# Side-chain swaps in a nanobody designed against a thioredoxin

The target is a thiol-disulfide isomerase, or thioredoxin, from Pseudomonadota.

Target sequence: MFRLLAALALIVSAHLASAAEPSADFTLASNKGDNLRLAEQRGDVIMLNFWASWCGPCRKEMPLLDELNARYAAAGFQVWGVNVDAERADAEKMLGKIPVDFPILFDSAGNVSKLYGIDAMPSSVFIDRDGNVRQIHRGYRDGDEAAYKKIIKELIRE

Starting nanobody, numbered sequentially along the chain: EVQLVESGGGVVQPGRSLRLSCAASGFAFEFFFMHWVRQAPGKGLEWIGNIFGDEKINYNPSLKSLVTISRDDSTNTLYLQMNSLRAEDTAIYYCARLRLGPSLDERDLDSWGKGTLVTVSS

Predicted starting complex, target first:
């Protein structure tokens, strides 16, 4: 009886211990004038969106991200578009075609995308008000809007 | 379940060409960087390159002139074309779904095929 209870407690403890995952901090140059640092955004819900100008699905979701950013801004939600183009000019050319109001941060050296283990494009990382990673969404298909809204609403209500 | 199955390996003579294939299933292949990695006998892993879409291809600089990576998203298939094969190209060749990162340690490798052996010998 004692050994069975201890085994169940260890399993539950391991799952609970692995649920909290602090976001890795970084600072990047942005198109908003100043560098932006993730750790300075505690209290807000942050959606990091890793994208590139050469990524078709990234371009397809940009208008949706702009709409989500505007819709939930008053509740403390921000989209941060982390661009991974090696040349900032390629990102800026694409943004001229598909303008958005949310901040674009330039990860031209690839250090932040490597830090976050990005293996799919686009990738969206949802970070709660305490700075913990709550969900990672790989790729983008029509209909993913509902999944994005669900996690955003959950996190802003906490 | 993610599955990656390499094929096209075998024994080839030096100077010949060989095309390897990797059939992918269990994930939305089109959204992922796909990688080729090889391991020569008694050596560590060597990254060959990766590809996203039909335009974004990165190569290990030391192998860039020897290989061509391509993919077909309609058939979920990754390809490695190798030309002018040499004895030092003898290795197990793996396709992989890797995190974009500076190293190839176990924690960066979440999905691998079983590999296909290429032996370059007369």
């Amino acid at each position: 009886m004692f050994r069975l209870l201890a085994a169940l407690a260890l399993i539950v403890s391991a799952h609970l211990a692995s649920a909290a995952e602090p976001s890795a901090d970084f600072t990047l140059a942005s198109n908003k004038g100043d560098n932006l640092r993730l750790a300075e955004q505690r209290g807000d819900v942050i959606m990091l969106n890793f994208w590139a100008s050469w990524c078709g699905p990234c371009r397809k979701e940009m208008p949706l991200l702009d709409e989500l950013n505007a819709r939930y801004a008053a509740a403390g939600f921000q989209v941060w578009g982390v661009n991974v183009d090696a040349e900032r000019a390629d990102a800026e050319k694409m943004l001229g075609k598909i303008p958005v109001d949310f901040p674009i941060l330039f990860d031209s050296a690839g250090n932040v995308s490597k830090l976050y283990g990005i293996d799919a494009m686009p990738s969206s990382v949802f970070i709660d008000r305490d700075g913990n990673v709550r969900q990672i969404h790989r790729g983008y298909r029509d209909g993913d809007e509902a999944a994005y809204k669900k996690i955003i609403k959950e996190l802003i209500r906490e | 379940e993610v599955q990656l199955v390499e094929s096209g390996g075998g024994v080839v003579q030096p100077g010949r060409s060989l095309r390897l294939s990797c059939a992918a299933s269990g994930f939305a292949f089109e959204f992922f960087f796909m990688h080729w990695v090889r391991q020569a006998p008694g050596k560590g892993l060597e990254w060959i390159g990766n590809i996203f879409g039909d335009e974004k291809i990165n190569y290990n600089p030391s192998l860039k002139s020897l290989v061509t990576i391509s993919r077909d998203d309609s058939t979920n298939t990754l390809y490695l074309q190798m030309n002018s094969l040499r004895a030092e190209d003898t290795a197990i060749y793996y396709c992989a779904r890797l995190r974009l990162g500076p190293s190839l340690d176990e924690r960066d490798l979440d999905s691998w095929g079983k590999g296909t052996l290429v032996t370059v010998s007369s």

Every structure and binding effect described here is predicted by computation, not measured.

## The CDR1 and CDR2 contacts

The first trial puts arginine in place of Phe31 in the binder's CDR1, and the variant comes out far behind the starting design in the prediction. Phe31 rests against target Pro57, Gly139, Tyr140 and Arg141, and its backbone hydrogen-bonds to that of target Met121. The arginine variant cannot be placed reliably, so its contacts are unknown, but a positive charge beside target Arg141 is a plausible liability.

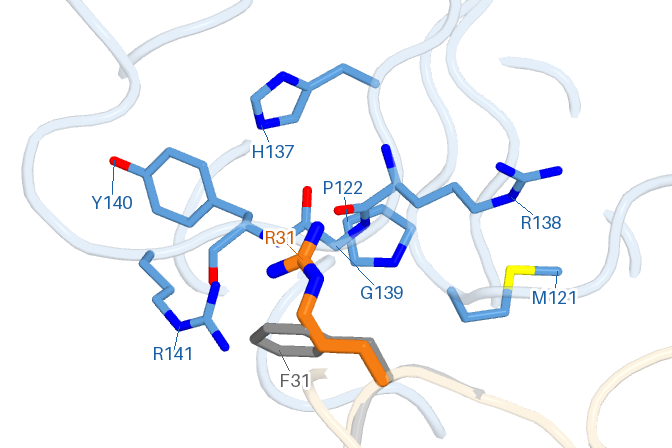
Arginine in place of Phe31, overlaid on the earlier pose near target Met121, Tyr140 and Arg141, with the old side chain gray, the new one orange and target residues blue. These views use one predicted model apiece and draw its polar contacts as dashes; the text follows the consensus of the predictions, so the two can differ.

With isoleucine in place of Phe52 in CDR2, the prediction is essentially unchanged, and the swap is not kept. Phenylalanine reaches target Trp54, Cys55 and Met121, whereas isoleucine meets only Trp54. Binder Phe33 meanwhile trades target Trp54 for Ala120 and Met121, which may compensate.

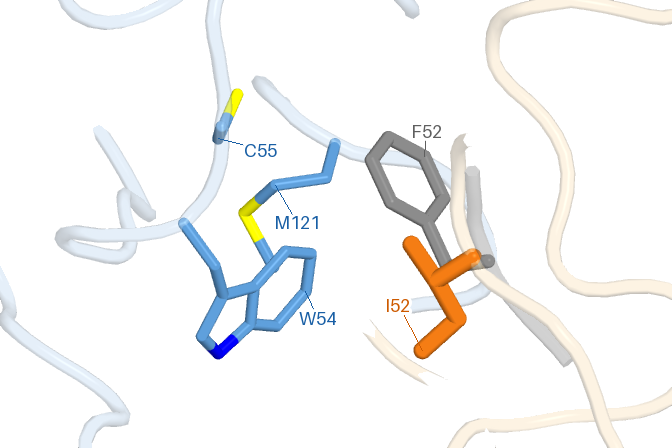
Isoleucine in place of Phe52, with target Trp54, Cys55 and Met121.

Leucine in place of Lys56, also in CDR2, underperforms in silico. The lysine lies against target Trp54, while the leucine variant yields no dependable pose. Hydrophobicity alone seems insufficient beside this tryptophan.

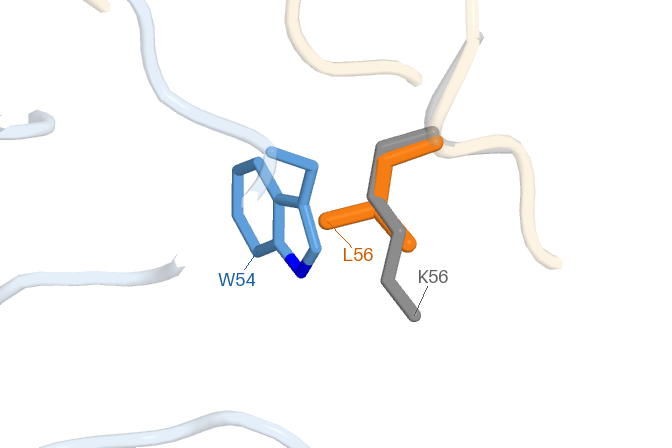
Leucine in place of Lys56, overlaid on the earlier pose beside target Trp54.

Back in CDR1, isoleucine in place of Phe31 is predicted to destabilize the complex. The branched side chain may fit poorly where the ring lies between target Pro57 and Tyr140, but the variant's placement is too uncertain to show a cause.

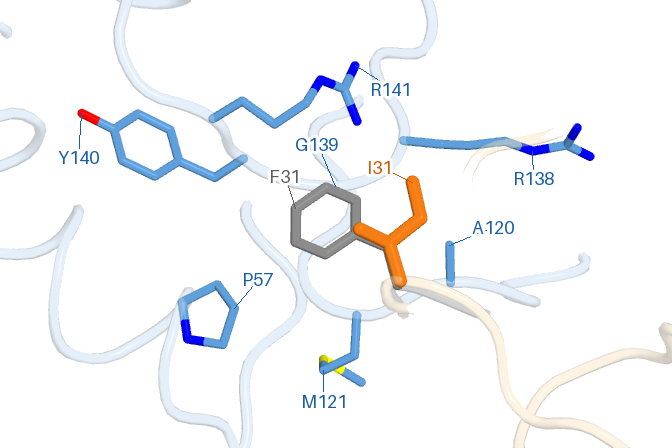
Isoleucine in place of Phe31, near target Pro57, Met121 and Arg138 through Arg141.

Isoleucine in place of Phe33 comes out behind in the prediction. Phe33 touches target Trp54 and makes a main-chain hydrogen bond with target Asp119. Without a trustworthy pose for the variant, it is unclear whether either survives. The starting design remains the running best.

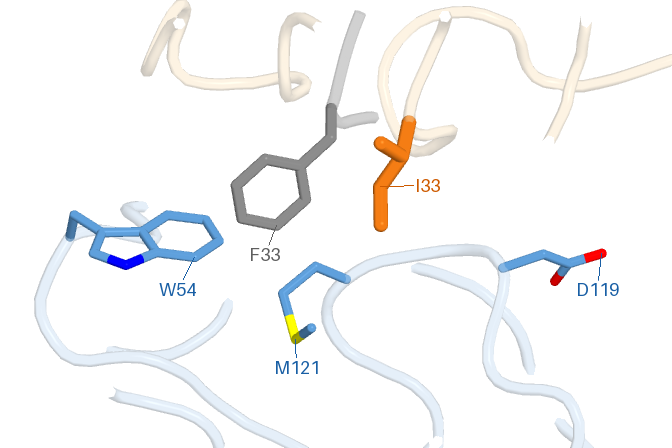
Isoleucine in place of Phe33, with target Trp54, Asp119 and Met121.

The next trial puts tyrosine in place of both Phe52 and Lys56, and the modelled interface improves greatly, making this the running best. Tyr52 keeps the contacts with target Trp54, Cys55 and Met121 and adds a hydrogen bond to the Met121 backbone. Tyr56 takes over the lysine's contact with Trp54, and binder Phe33 gains one with Met121. Tyrosine probably suits this patch by combining a flat ring with a polar group, although the gain cannot be divided between the two swaps.

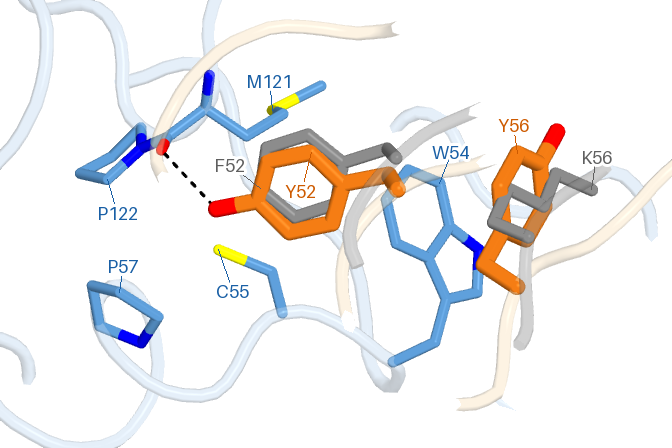
Tyrosines in place of Phe52 and Lys56, with target Trp54, Cys55, Pro57, Met121 and Pro122.

With asparagine in place of Phe31 and histidine in place of Phe33, the modelled interface deteriorates. The binder shifts on the target. Asn31 touches target Arg138 and hydrogen-bonds to Arg141 instead of making the ring's broad contacts. His33 meets target Trp54, Cys55, Pro57 and Met121, bonding to the backbone of Met121 rather than Asp119.

Elsewhere, binder Tyr52 leaves target Trp54 and Cys55 for Pro57 and the Tyr140 backbone, and binder Glu30 loses a salt bridge to target Arg141. The new contacts apparently do not repay these losses, and neither swap is kept.

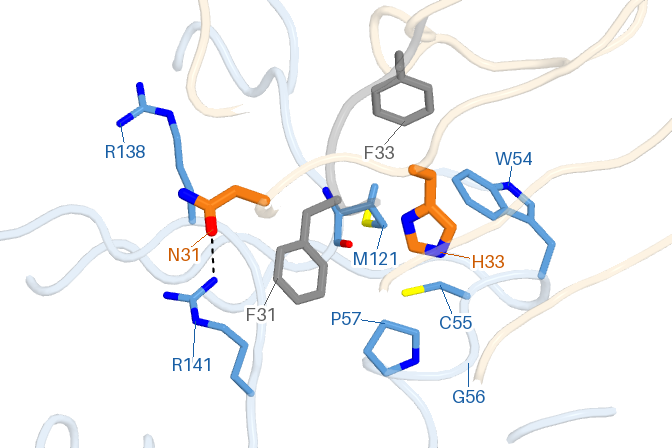
Asparagine in place of Phe31 and histidine in place of Phe33, near target Trp54, Pro57, Met121, Arg138 and Arg141.

## CDR3 and the neighbouring loops

Aspartate in place of Ser103 in CDR3 outperforms the running best in silico and is carried forward. Serine has no consistent partner, whereas aspartate forms a salt bridge with Lys114 on a target helix. That added charge pair is the likely source of the gain.

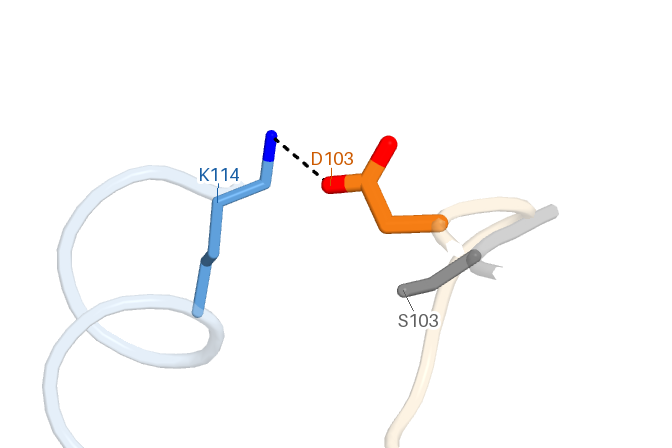
Aspartate in place of Ser103, with target Lys114.

In CDR2, phenylalanine in place of Tyr56 comes out behind in the prediction, so tyrosine stays. Both rings lie against target Trp54, and the contacts do not explain the difference. Because only the hydroxyl is removed, and leucine also trails lysine here, the position may prefer a side chain with a polar tip.

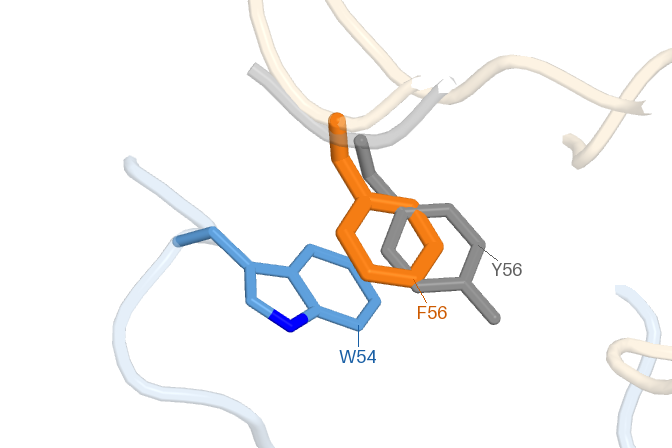
Phenylalanine in place of Tyr56, with target Trp54.

Glycine in place of Leu98, together with phenylalanine in place of Leu100, is predicted to stabilize the complex, and both CDR3 swaps enter the running best. Leu100 touches target Val84 and pairs its backbone with that of target Ile118. Phe100 retains both interactions and also presses against target Ser113, Ile118 and Met121, suggesting that the ring fills this largely nonpolar patch more fully.

Position 98 only grazes target Asp119 before and after. Binder Arg99 gains contact with target Asp119 and Lys114, the latter bringing like charges close. The trial does not separate the contribution of the glycine from that of the ring.

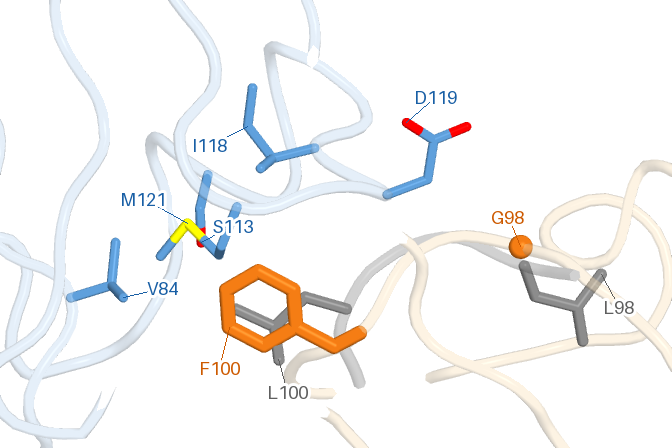
Phenylalanine in place of Leu100 and glycine in place of Leu98, with target Val84, Ser113, Ile118, Asp119 and Met121.

Valine in place of Phe31 in CDR1 comes out about level in the prediction and is not adopted. It preserves the backbone hydrogen bond to target Met121 and the contact with Gly139, gives up Pro57, Tyr140 and Arg141, and picks up Ala120. A ring therefore appears dispensable here. The contacts do not show why valine is tolerated when isoleucine is not, though the two are tested in different backgrounds.

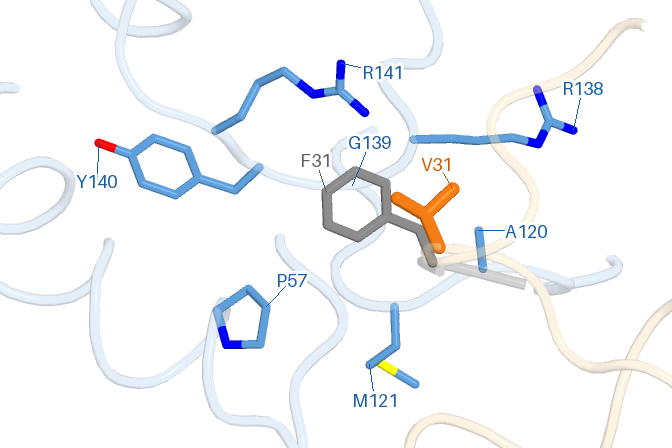
Valine in place of Phe31, near target Pro57, Ala120, Met121 and Gly139.

The modelled interface improves with glycine in place of Asp110 in CDR3, and this variant becomes the running best. The binder's aspartate sits near target Asp119, whereas glycine makes no lasting contact with the target. Relief of repulsion between two carboxylates is the simplest reading, although a change in loop flexibility could contribute.

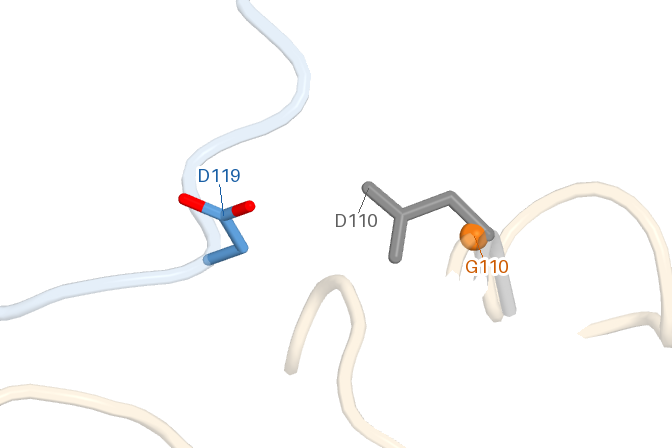
Glycine in place of binder Asp110, with target Asp119.

## The edges of the interface

A trial with proline in place of Ala28 in CDR1 and threonine in place of Pro102 in CDR3 makes little difference in silico, and neither swap is retained. Either residue at position 28 just brushes target Arg141. Threonine loses the contact that Pro102 makes with target Gly110, while binder Phe100 exchanges target Ile118 and Met121 for Trp54. These changes may roughly cancel.

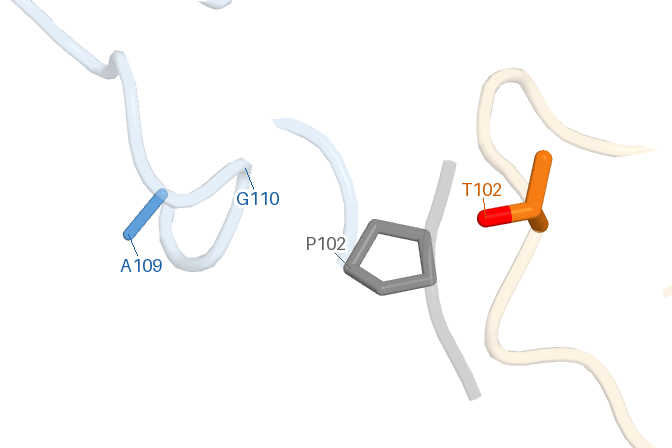
Threonine in place of Pro102, with target Ala109 and Gly110.

Tyrosine in place of Phe32 in CDR1, paired with glutamate in place of Asp54 in CDR2, leaves the prediction about where it is, so the running best stands. Either ring at position 32 contacts target Asp119, Ala120 and Arg138, and neither acid at binder position 54 engages the target consistently. The added hydroxyl and the longer acid seem to find nothing new.

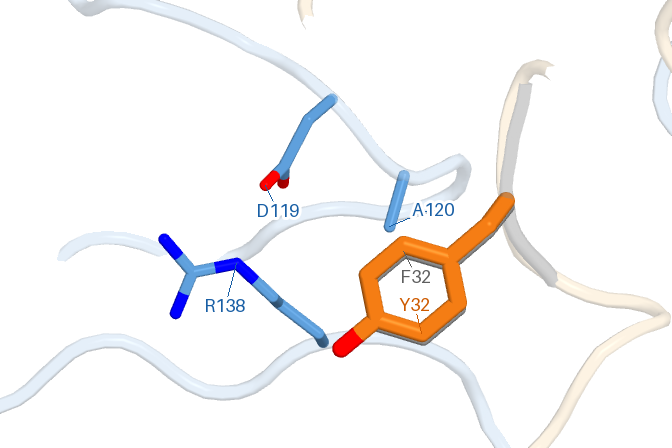
Tyrosine in place of Phe32, with target Asp119, Ala120 and Arg138.

With proline in place of both Ala28 and Asp103, the design underperforms in silico and is set aside. Position 28 again only skims target Arg141, but Pro103 forfeits the salt bridge to target Lys114, which binder Leu104 now touches. Binder Phe100 again moves from target Ile118 and Met121 to Trp54. Since Pro28 and that movement also occur in a neutral trial, the lost charge pair or the rigidity of Pro103 is the likelier cause.

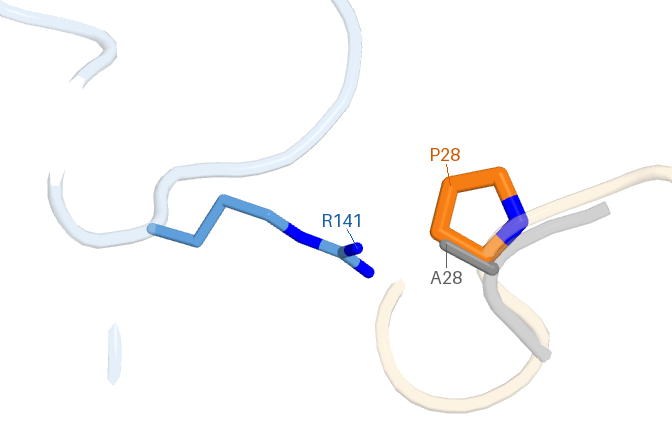
Proline in place of Ala28, with target Arg141.

## The surface around target Val84 and Met121

Alanine in place of Tyr52, combined with glutamate in place of Phe100, is predicted to destabilize the complex severely. Ala52 reaches only target Trp54, losing Cys55, Met121 and the hydrogen bond. Glu100 keeps just a glancing contact with target Ile118, the pose changes, and binder Phe33 parts from target Ala120. Removing two rings that both cover Met121 probably costs much of the nonpolar packing, but each swap's share is unknown. Neither is kept.

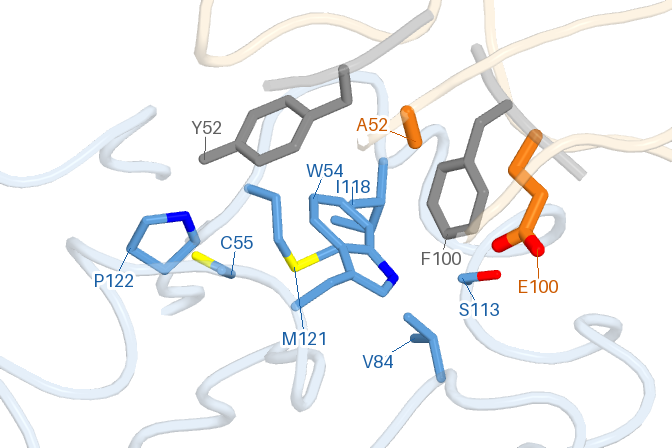
Glutamate in place of Phe100 and alanine in place of Tyr52, near target Trp54, Cys55, Val84, Ile118 and Met121.

A design with arginine in place of Phe100 and serine in place of Pro102 comes out far behind the running best in the prediction. Arg100 holds on to target Val84 and the backbone hydrogen bond with Ile118, but lacks the ring's packing against Ser113, Ile118 and Met121. Ser102 loses the proline's contact with target Gly110. A charge on a nonpolar patch and a looser loop could both contribute.

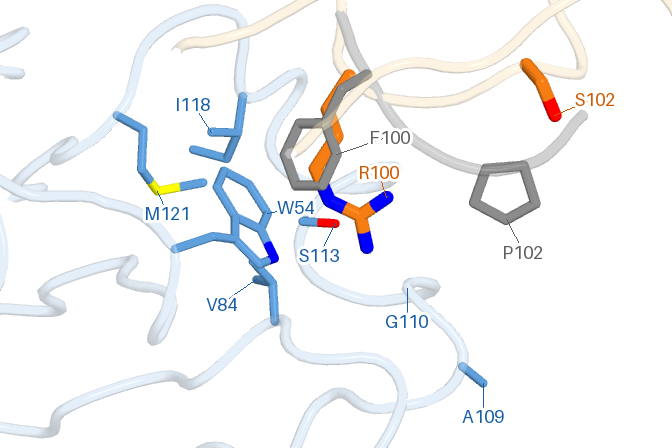
Arginine in place of Phe100 and serine in place of Pro102, near target Val84, Gly110, Ser113, Ile118 and Met121.

## The interface as a whole

The best design overall carries Tyr52, Tyr56, Gly98, Phe100, Asp103 and Gly110, and it comes out far ahead of the start in the prediction, with a confidently modelled interface.

Its sequence: EVQLVESGGGVVQPGRSLRLSCAASGFAFEFFFMHWVRQAPGKGLEWIGNIYGDEYINYNPSLKSLVTISRDDSTNTLYLQMNSLRAEDTAIYYCARGRFGPDLDERDLGSWGKGTLVTVSS

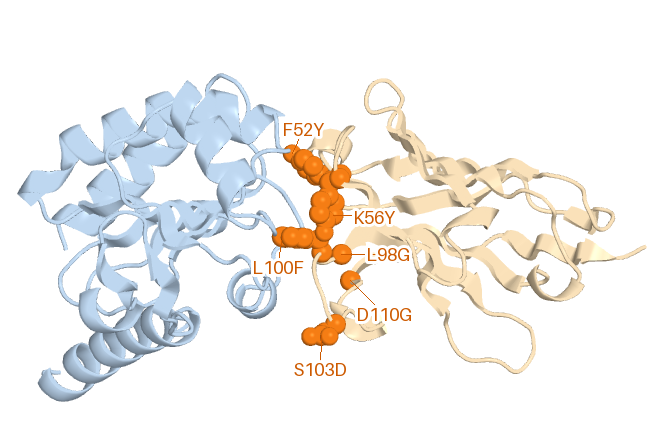
The whole final complex, with the target pale blue, the binder pale orange and the side chains that differ from the start as orange spheres.

The predictions favor a binder that covers target Trp54, Met121 and Val84 with aromatic side chains, while binder positions 31, 33 and 100 make backbone hydrogen bonds to target Met121, Asp119 and Ile118, respectively. In CDR2 they favor tyrosines at 52 and 56 together, with the hydroxyl at 56 counting on its own. In CDR1, phenylalanine is the preferred residue of those tried at 33, position 31 accepts phenylalanine or valine, and position 32 appears to accept phenylalanine or tyrosine. In CDR3 they favor Phe100 alongside Gly98, aspartate at 103 to pair with target Lys114, and glycine rather than an acid at 110, near target Asp119.

The predictions weigh against arginine at binder position 31, isoleucine at 31 or 33, and leucine or phenylalanine at 56. On the evidence of paired swaps only, they also disfavor Asn31 with His33, alanine at 52, proline at 103, and a charge of either sign at 100.